# Substitutions in a nanobody against an Ignisphaera MoaD/ThiS family protein

The target was a MoaD/ThiS family protein from Ignisphaera, possibly a single domain of it.

Target sequence: MPKILLMGSLRNIFGCAEISLDETKEMSFTELIRKLCAKDKRFEQIFEPNGAPRPGYLVLVDQVDVRIFDDMSKILVKSESVITIIPVVHGG

Starting nanobody, numbered sequentially along the chain: EVQLVESGGGLVQAGGSLRLSCVASGITISDDIMAWYRQPPGNERDWVATIVGDQTLYADSVKGRFTVSRDNAKNTLYLQMNSLEPEDTATYYCWDSNRRIWGQGTLVTVSS

Modelled complex:
Amino acid sequence: MPKILLMGSLRNIFGCAEISLDETKEMSFTELIRKLCAKDKRFEQIFEPNGAPRPGYLVLVDQVDVRIFDDMSKILVKSESVITIIPVVHGG
Amino acid sequence: EVQLVESGGGLVQAGGSLRLSCVASGITISDDIMAWYRQPPGNERDWVATIVGDQTLYADSVKGRFTVSRDNAKNTLYLQMNSLEPEDTATYYCWDSNRRIWGQGTLVTVSS
Repeated sequence: MPKILLMGSLRNIFGCAEISLDETKEMSFTELIRKLCAKDKRFEQIFEPNGAPRPGYLVLVDQVDVRIFDDMSKILVKSESVITIIPVVHGG
Repeated sequence: EVQLVESGGGLVQAGGSLRLSCVASGITISDDIMAWYRQPPGNERDWVATIVGDQTLYADSVKGRFTVSRDNAKNTLYLQMNSLEPEDTATYYCWDSNRRIWGQGTLVTVSS
């Protein structure tokens, strides 16, 4: 089962540090994000409608920053994949 | 002109240390998600370290040996590399996630 690790303030917003996804098949990152936002609207604060992370968030798939890819629909999320979401924390 | 320029690479013996710098120009990186990646000869780019606000994250292979930091007054990202091993040989790249910009790289060669 792929899982989402929530960091920082997201743990308080979601009430947990980890979400296990009940998906047994591989899918693209953008398809997965579309499904997440449909099931839980809180993900809309993290992701734009096209699946891209909003500027205040770092999103990693298996430790790789999704913004490195020109086309996020080509990022494959496997059953063992870990998606890490990190909000930007500003000092001060 | 917006760019990231890495420096500080070179030849060092195993067990040695280097500090890499990434100087940003044309942009201010103080609020950006910044990272270091490395590309060993003949291989893909591998993640090394990320700085997100006050948080730092490290690949398991470098944890305890490398430290990422930034100096906002100098608009510069750093990577302190200690206890270097031959496996650390690579071209090291600075990455600005928010702007999707790579630097041109600095070569680190660790000899036995």

Every structure and binding effect described here was predicted by computation, not measured.

## T56L

Predicted binding was stronger for the T56L variant than for the starting design. Neither threonine nor leucine at this CDR2 position kept a steady contact with the target, so the contacts did not explain the gain. The variant became the baseline, the best design so far and the parent of the next variant.

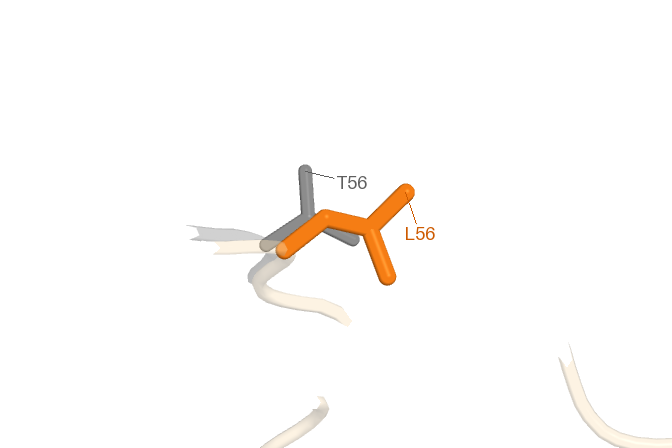
T56L, with the old side chain in gray and the new one in orange; target residues, blue in these close-ups, are too distant to appear here. The close-ups each come from a single predicted structure, whose polar contacts are dashed; the discussion ignores those that don't recur across predictions.

## T50S

Introducing T50S into CDR2 improved predicted binding. Serine, like threonine, only grazed target L58, but elsewhere binder Y37 gained a hydrogen bond to the backbone of target D65, and binder L57 came to rest against target I86. Removing a methyl group may have let the surrounding surface settle closer. T50S was carried forward.

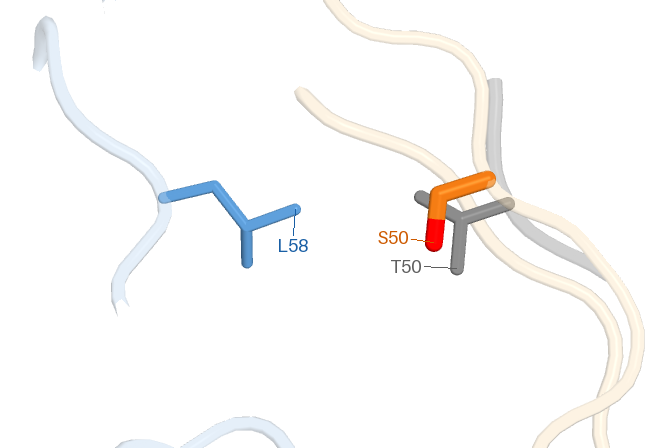
T50S beside target L58.

## G53I

G53I produced much looser modelled binding than the baseline. This CDR2 glycine had brushed target V88 and V89. Isoleucine lay against target V88 and H90, but binder V52 lost its contact with target L58. The added bulk, or the loss of glycine's backbone freedom, may have shifted the loop. Glycine was kept.

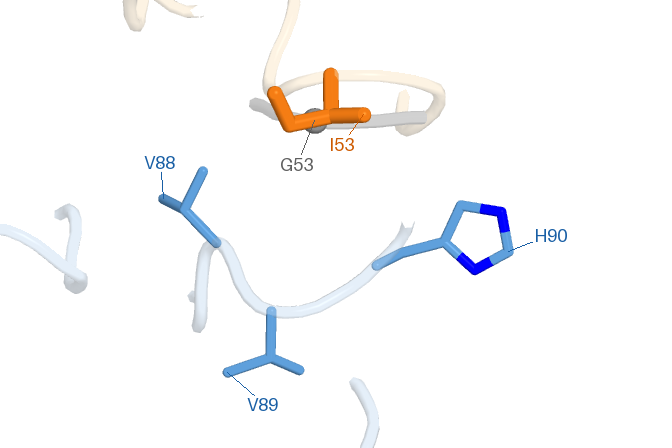
G53I with target V88, V89 and H90.

## D54L

No clear change in binding was predicted for D54L. The CDR2 aspartate had made only glancing contact with target V89, G91 and G92. Leucine nestled against target H90 and G91, and its backbone hydrogen-bonded to that of target V89. These additions near the target's probably flexible C-terminus brought no evident benefit, and the baseline stood.

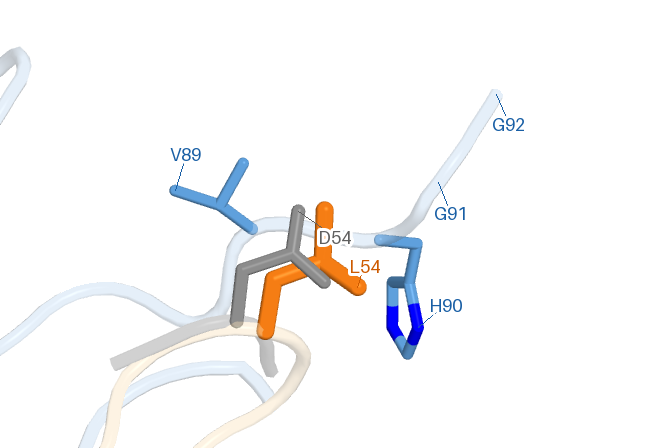
D54L with target V89, H90, G91 and G92.

## D54N

The predicted binding outlook for D54N was neutral. Asparagine turned aspartate's light contact with target V89 into closer packing and a hydrogen bond between backbones. Since it removed the charge while keeping nearly the same shape, the charge appeared to matter little here. The substitution was not adopted.

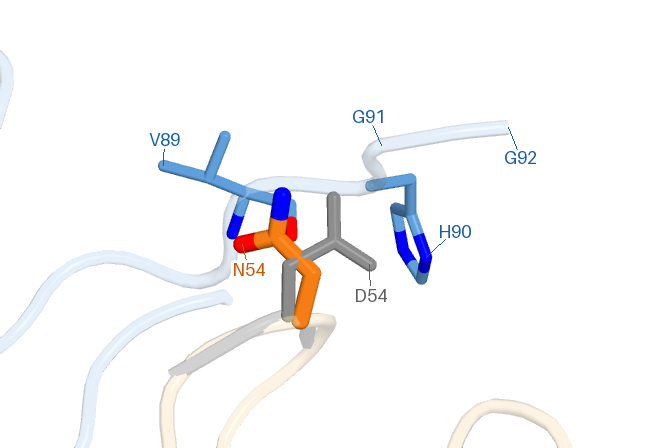
D54N alongside target V89 through G92.

## L57V

Computed binding for the L57V variant was stronger than for the baseline. Leucine at this CDR2 position had reached target M7 and I86, whereas valine kept only I86. Meanwhile, binder framework residue W47 gained contact with target L60. The shorter side chain may have allowed a closer fit against the target's hydrophobic strands. L57V joined T56L and T50S in the baseline.

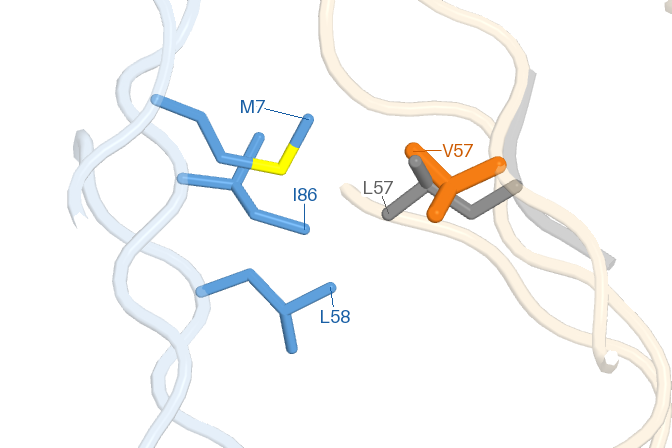
L57V with target M7, L58 and I86.

## S97D

Placing S97D in CDR3 severely impaired predicted binding. Serine had hydrogen-bonded to target D65 and R67, and with aspartate the complex could not be modelled reliably. A carboxylate might suit the arginine, but it could not replace the hydroxyl as a hydrogen-bond donor and would probably be repelled by D65. Serine stayed.

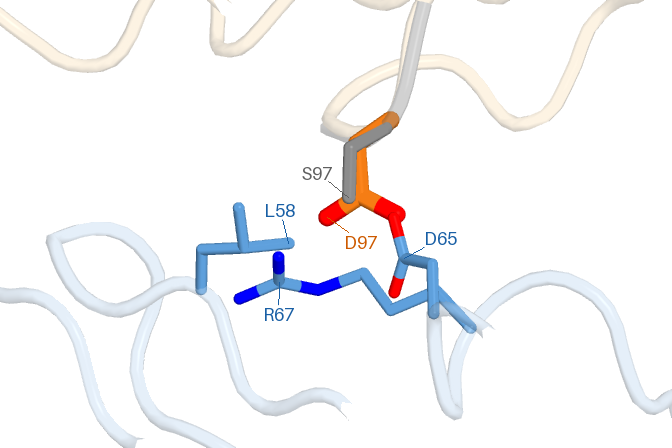
S97D laid onto the earlier design's pose, with target L58, D65 and R67.

## G53V

Relative to the baseline, G53V gave far weaker predicted binding. Valine sat against target V88, which glycine had only skimmed along with V89. As with isoleucine, the added hydrophobic contact apparently could not offset the cost of a branched side chain in this part of CDR2. The variant was set aside.

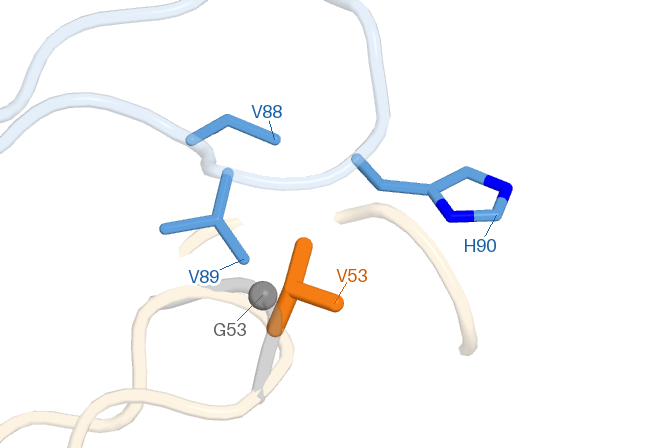
G53V next to target V88, V89 and H90.

## D54E

The computed change in binding for D54E was negligible. In the current baseline, aspartate rested against target H90, while the longer glutamate only brushed target V89. Giving up the histidine contact had no apparent cost, again suggesting a tolerant position. Aspartate was retained.

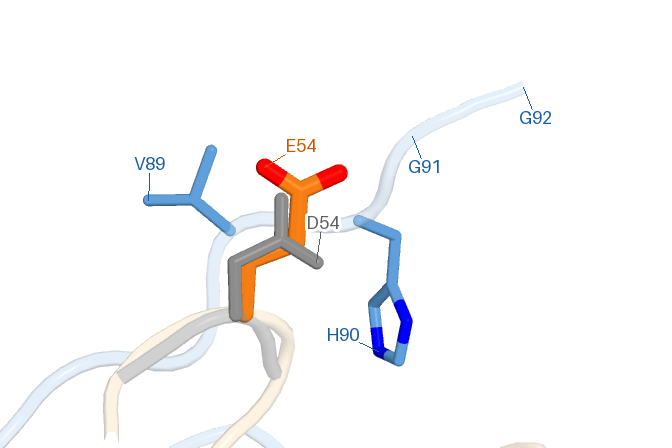
D54E near target V89, H90, G91 and G92.

## S97E

The outlook for S97E was a steep fall in predicted binding. Where serine had linked target D65 and R67, glutamate left the binder without a dependable placement on the target. Like aspartate, it presumably brought a larger, negatively charged group to a spot beside D65 that suited a small donor. The baseline was unchanged.

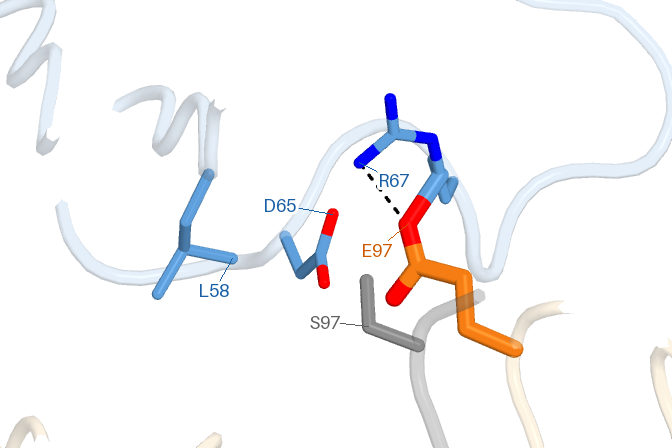
S97E with target L58, D65 and R67.

## S50K

Modelled binding for the S50K variant was far below the baseline. Serine had sat lightly by target L58, and lysine yielded no trustworthy arrangement of the complex. A long, charged side chain was probably hard to accommodate by this hydrophobic strand, where even trimming threonine had helped. S50 was kept.

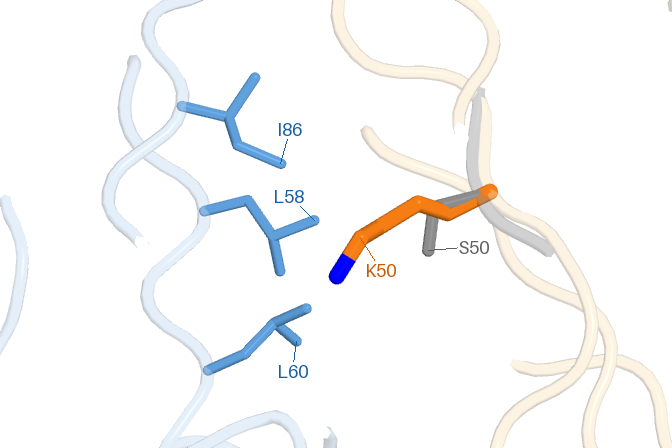
S50K superimposed on the earlier design's pose, with target L58, L60 and I86.

## S97V

When introduced into the binder, S97V sharply reduced predicted binding. Valine had no hydroxyl to reproduce serine's hydrogen bonds to target D65 and R67, and no reliable binding position emerged. Because valine is uncharged, repulsion alone could not account for this position's sensitivity. The substitution was dropped.

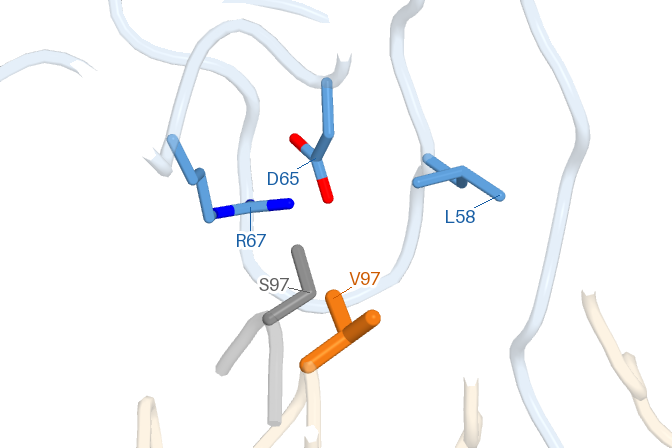
S97V beside target L58, D65 and R67.

## S97N

S97N produced much weaker computed binding than the baseline. Asparagine still hydrogen-bonded to target D65 and had a hydrogen bond involving backbone with target R67, but the CDR3 contacts around it rearranged. Binder N98 traded its bond to the backbone of target P55 for a backbone-mediated one with R67. Binder R100 gained a bond to the backbone of target I68, yet also came close to the like-charged R67.

Together, the substitutions at 97 suggested that serine's small size and its hydroxyl both mattered. Serine remained.

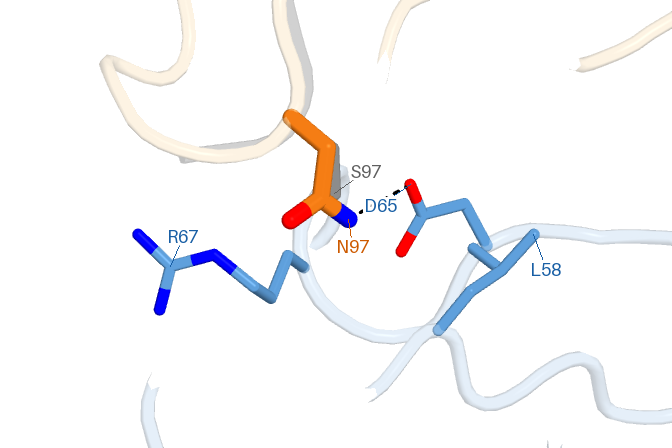
S97N with target L58, D65 and R67.

## S50D

The predicted change for S50D was a large decrease in binding. Aspartate pressed more closely on target L58 than serine had, while binder W47 lost target L60 and binder V57 lost target I86. As with lysine, a larger, charged group seemed to fit poorly against this nonpolar surface. The baseline was retained.

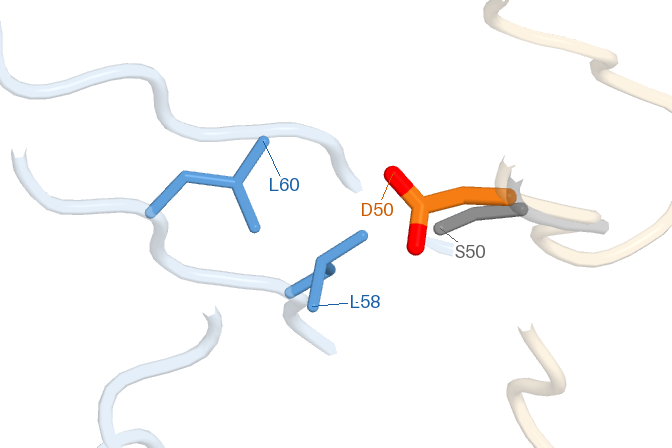
S50D next to target L58 and L60.

## V52Y

The modelled binding outlook for V52Y was strongly negative. This CDR2 valine had fitted against target L58, I86 and V88, and with tyrosine the binder's placement became uncertain. The aromatic ring was probably too large for a patch that a compact aliphatic side chain already covered. Valine was kept.

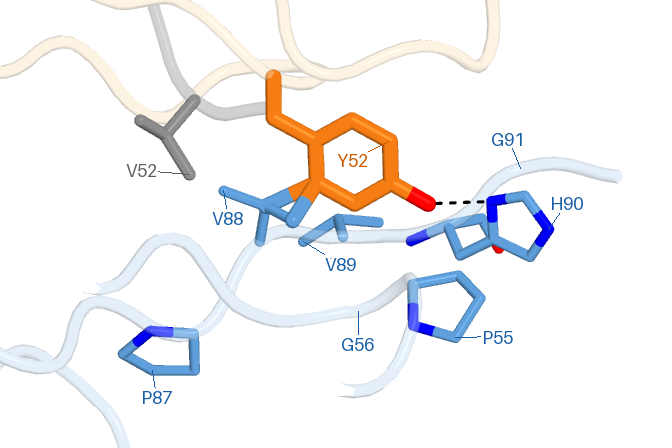
V52Y with target P55, G56 and P87 through G91.

## G53W

Predicted binding for the G53W variant was far weaker than for the baseline. Glycine's slight contact with target V88 and V89 gave way to a complex that could not be modelled with confidence. As with isoleucine and valine, the loop seemed to lack either the room or the backbone geometry for the side chain. G53W was not carried forward.

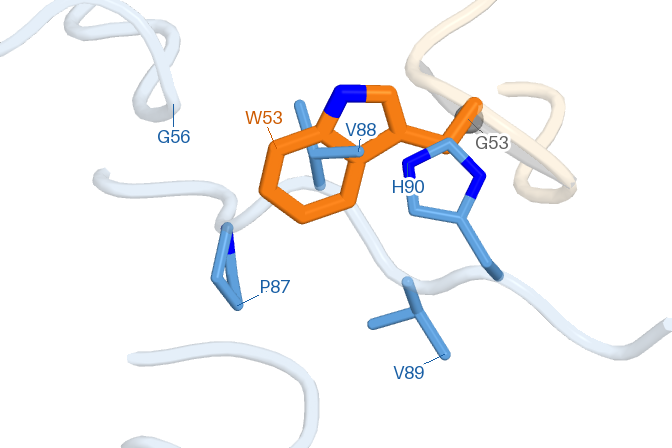
G53W laid over the earlier design's pose, with target G56, P87, V88, V89 and H90.

## The resulting design

The best design overall combined T50S, T56L and L57V, all in CDR2. Its predicted binding was much stronger than that of the starting nanobody, and its interface was modelled with confidence.

Final sequence: EVQLVESGGGLVQAGGSLRLSCVASGITISDDIMAWYRQPPGNERDWVASIVGDQLVYADSVKGRFTVSRDNAKNTLYLQMNSLEPEDTATYYCWDSNRRIWGQGTLVTVSS

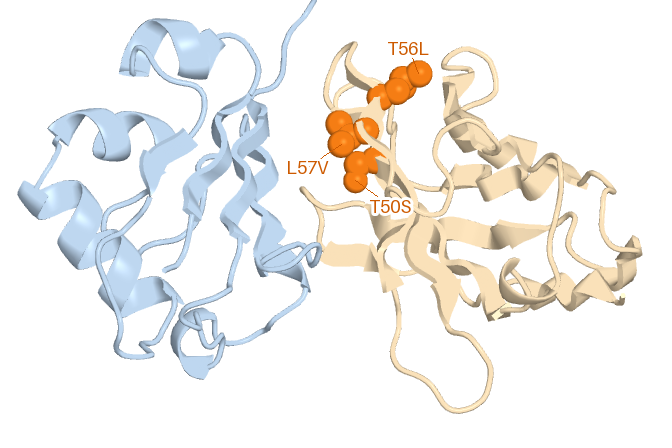
The final complex, with the target in pale blue, the binder in pale orange and the side chains that differ from the start as orange spheres.

## What the predictions favored against this target

The predictions favored a close, uncrowded fit to the hydrophobic surface formed by target L58, L60, I86 and V88. Compact aliphatic residues covered much of it: binder I33 met target Y57, L58 and V88, binder V52 met L58, I86 and V88, and binder V57 met I86. Binder W47 added aromatic contact with target L60 and Q63. Serine was the best residue tried at binder position 50, and glycine at 53.

Target D65 through D70 called for well-placed hydrogen bonds, with aromatic cover over I68. Binder S97 bridged target D65 and R67, and no replacement tried came close. Binder Y37 bonded to the backbone of target D65, binder W95 also bonded to D65, and both lay against target I68 along with binder W102. Binder R100 formed a salt bridge with target D70 and bonded to the backbones of target R67 and F69, while binder N98 held the backbone of target P55. Of these binder residues only S97 was varied, so the importance of the others was inferred from their contacts.

Binder position 54 accepted acidic, amide and aliphatic side chains without predicted gain, and leucine was favored over threonine at 56 for reasons the contacts did not reveal. The predictions argued against larger, charged residues at binder position 50, a bulky aromatic at 52, branched or bulky residues at 53, and acidic, hydrophobic or larger polar residues at 97. Extra contact at a substituted residue was a poor guide, since it sometimes came with the loss of neighboring contacts that the better designs preserved.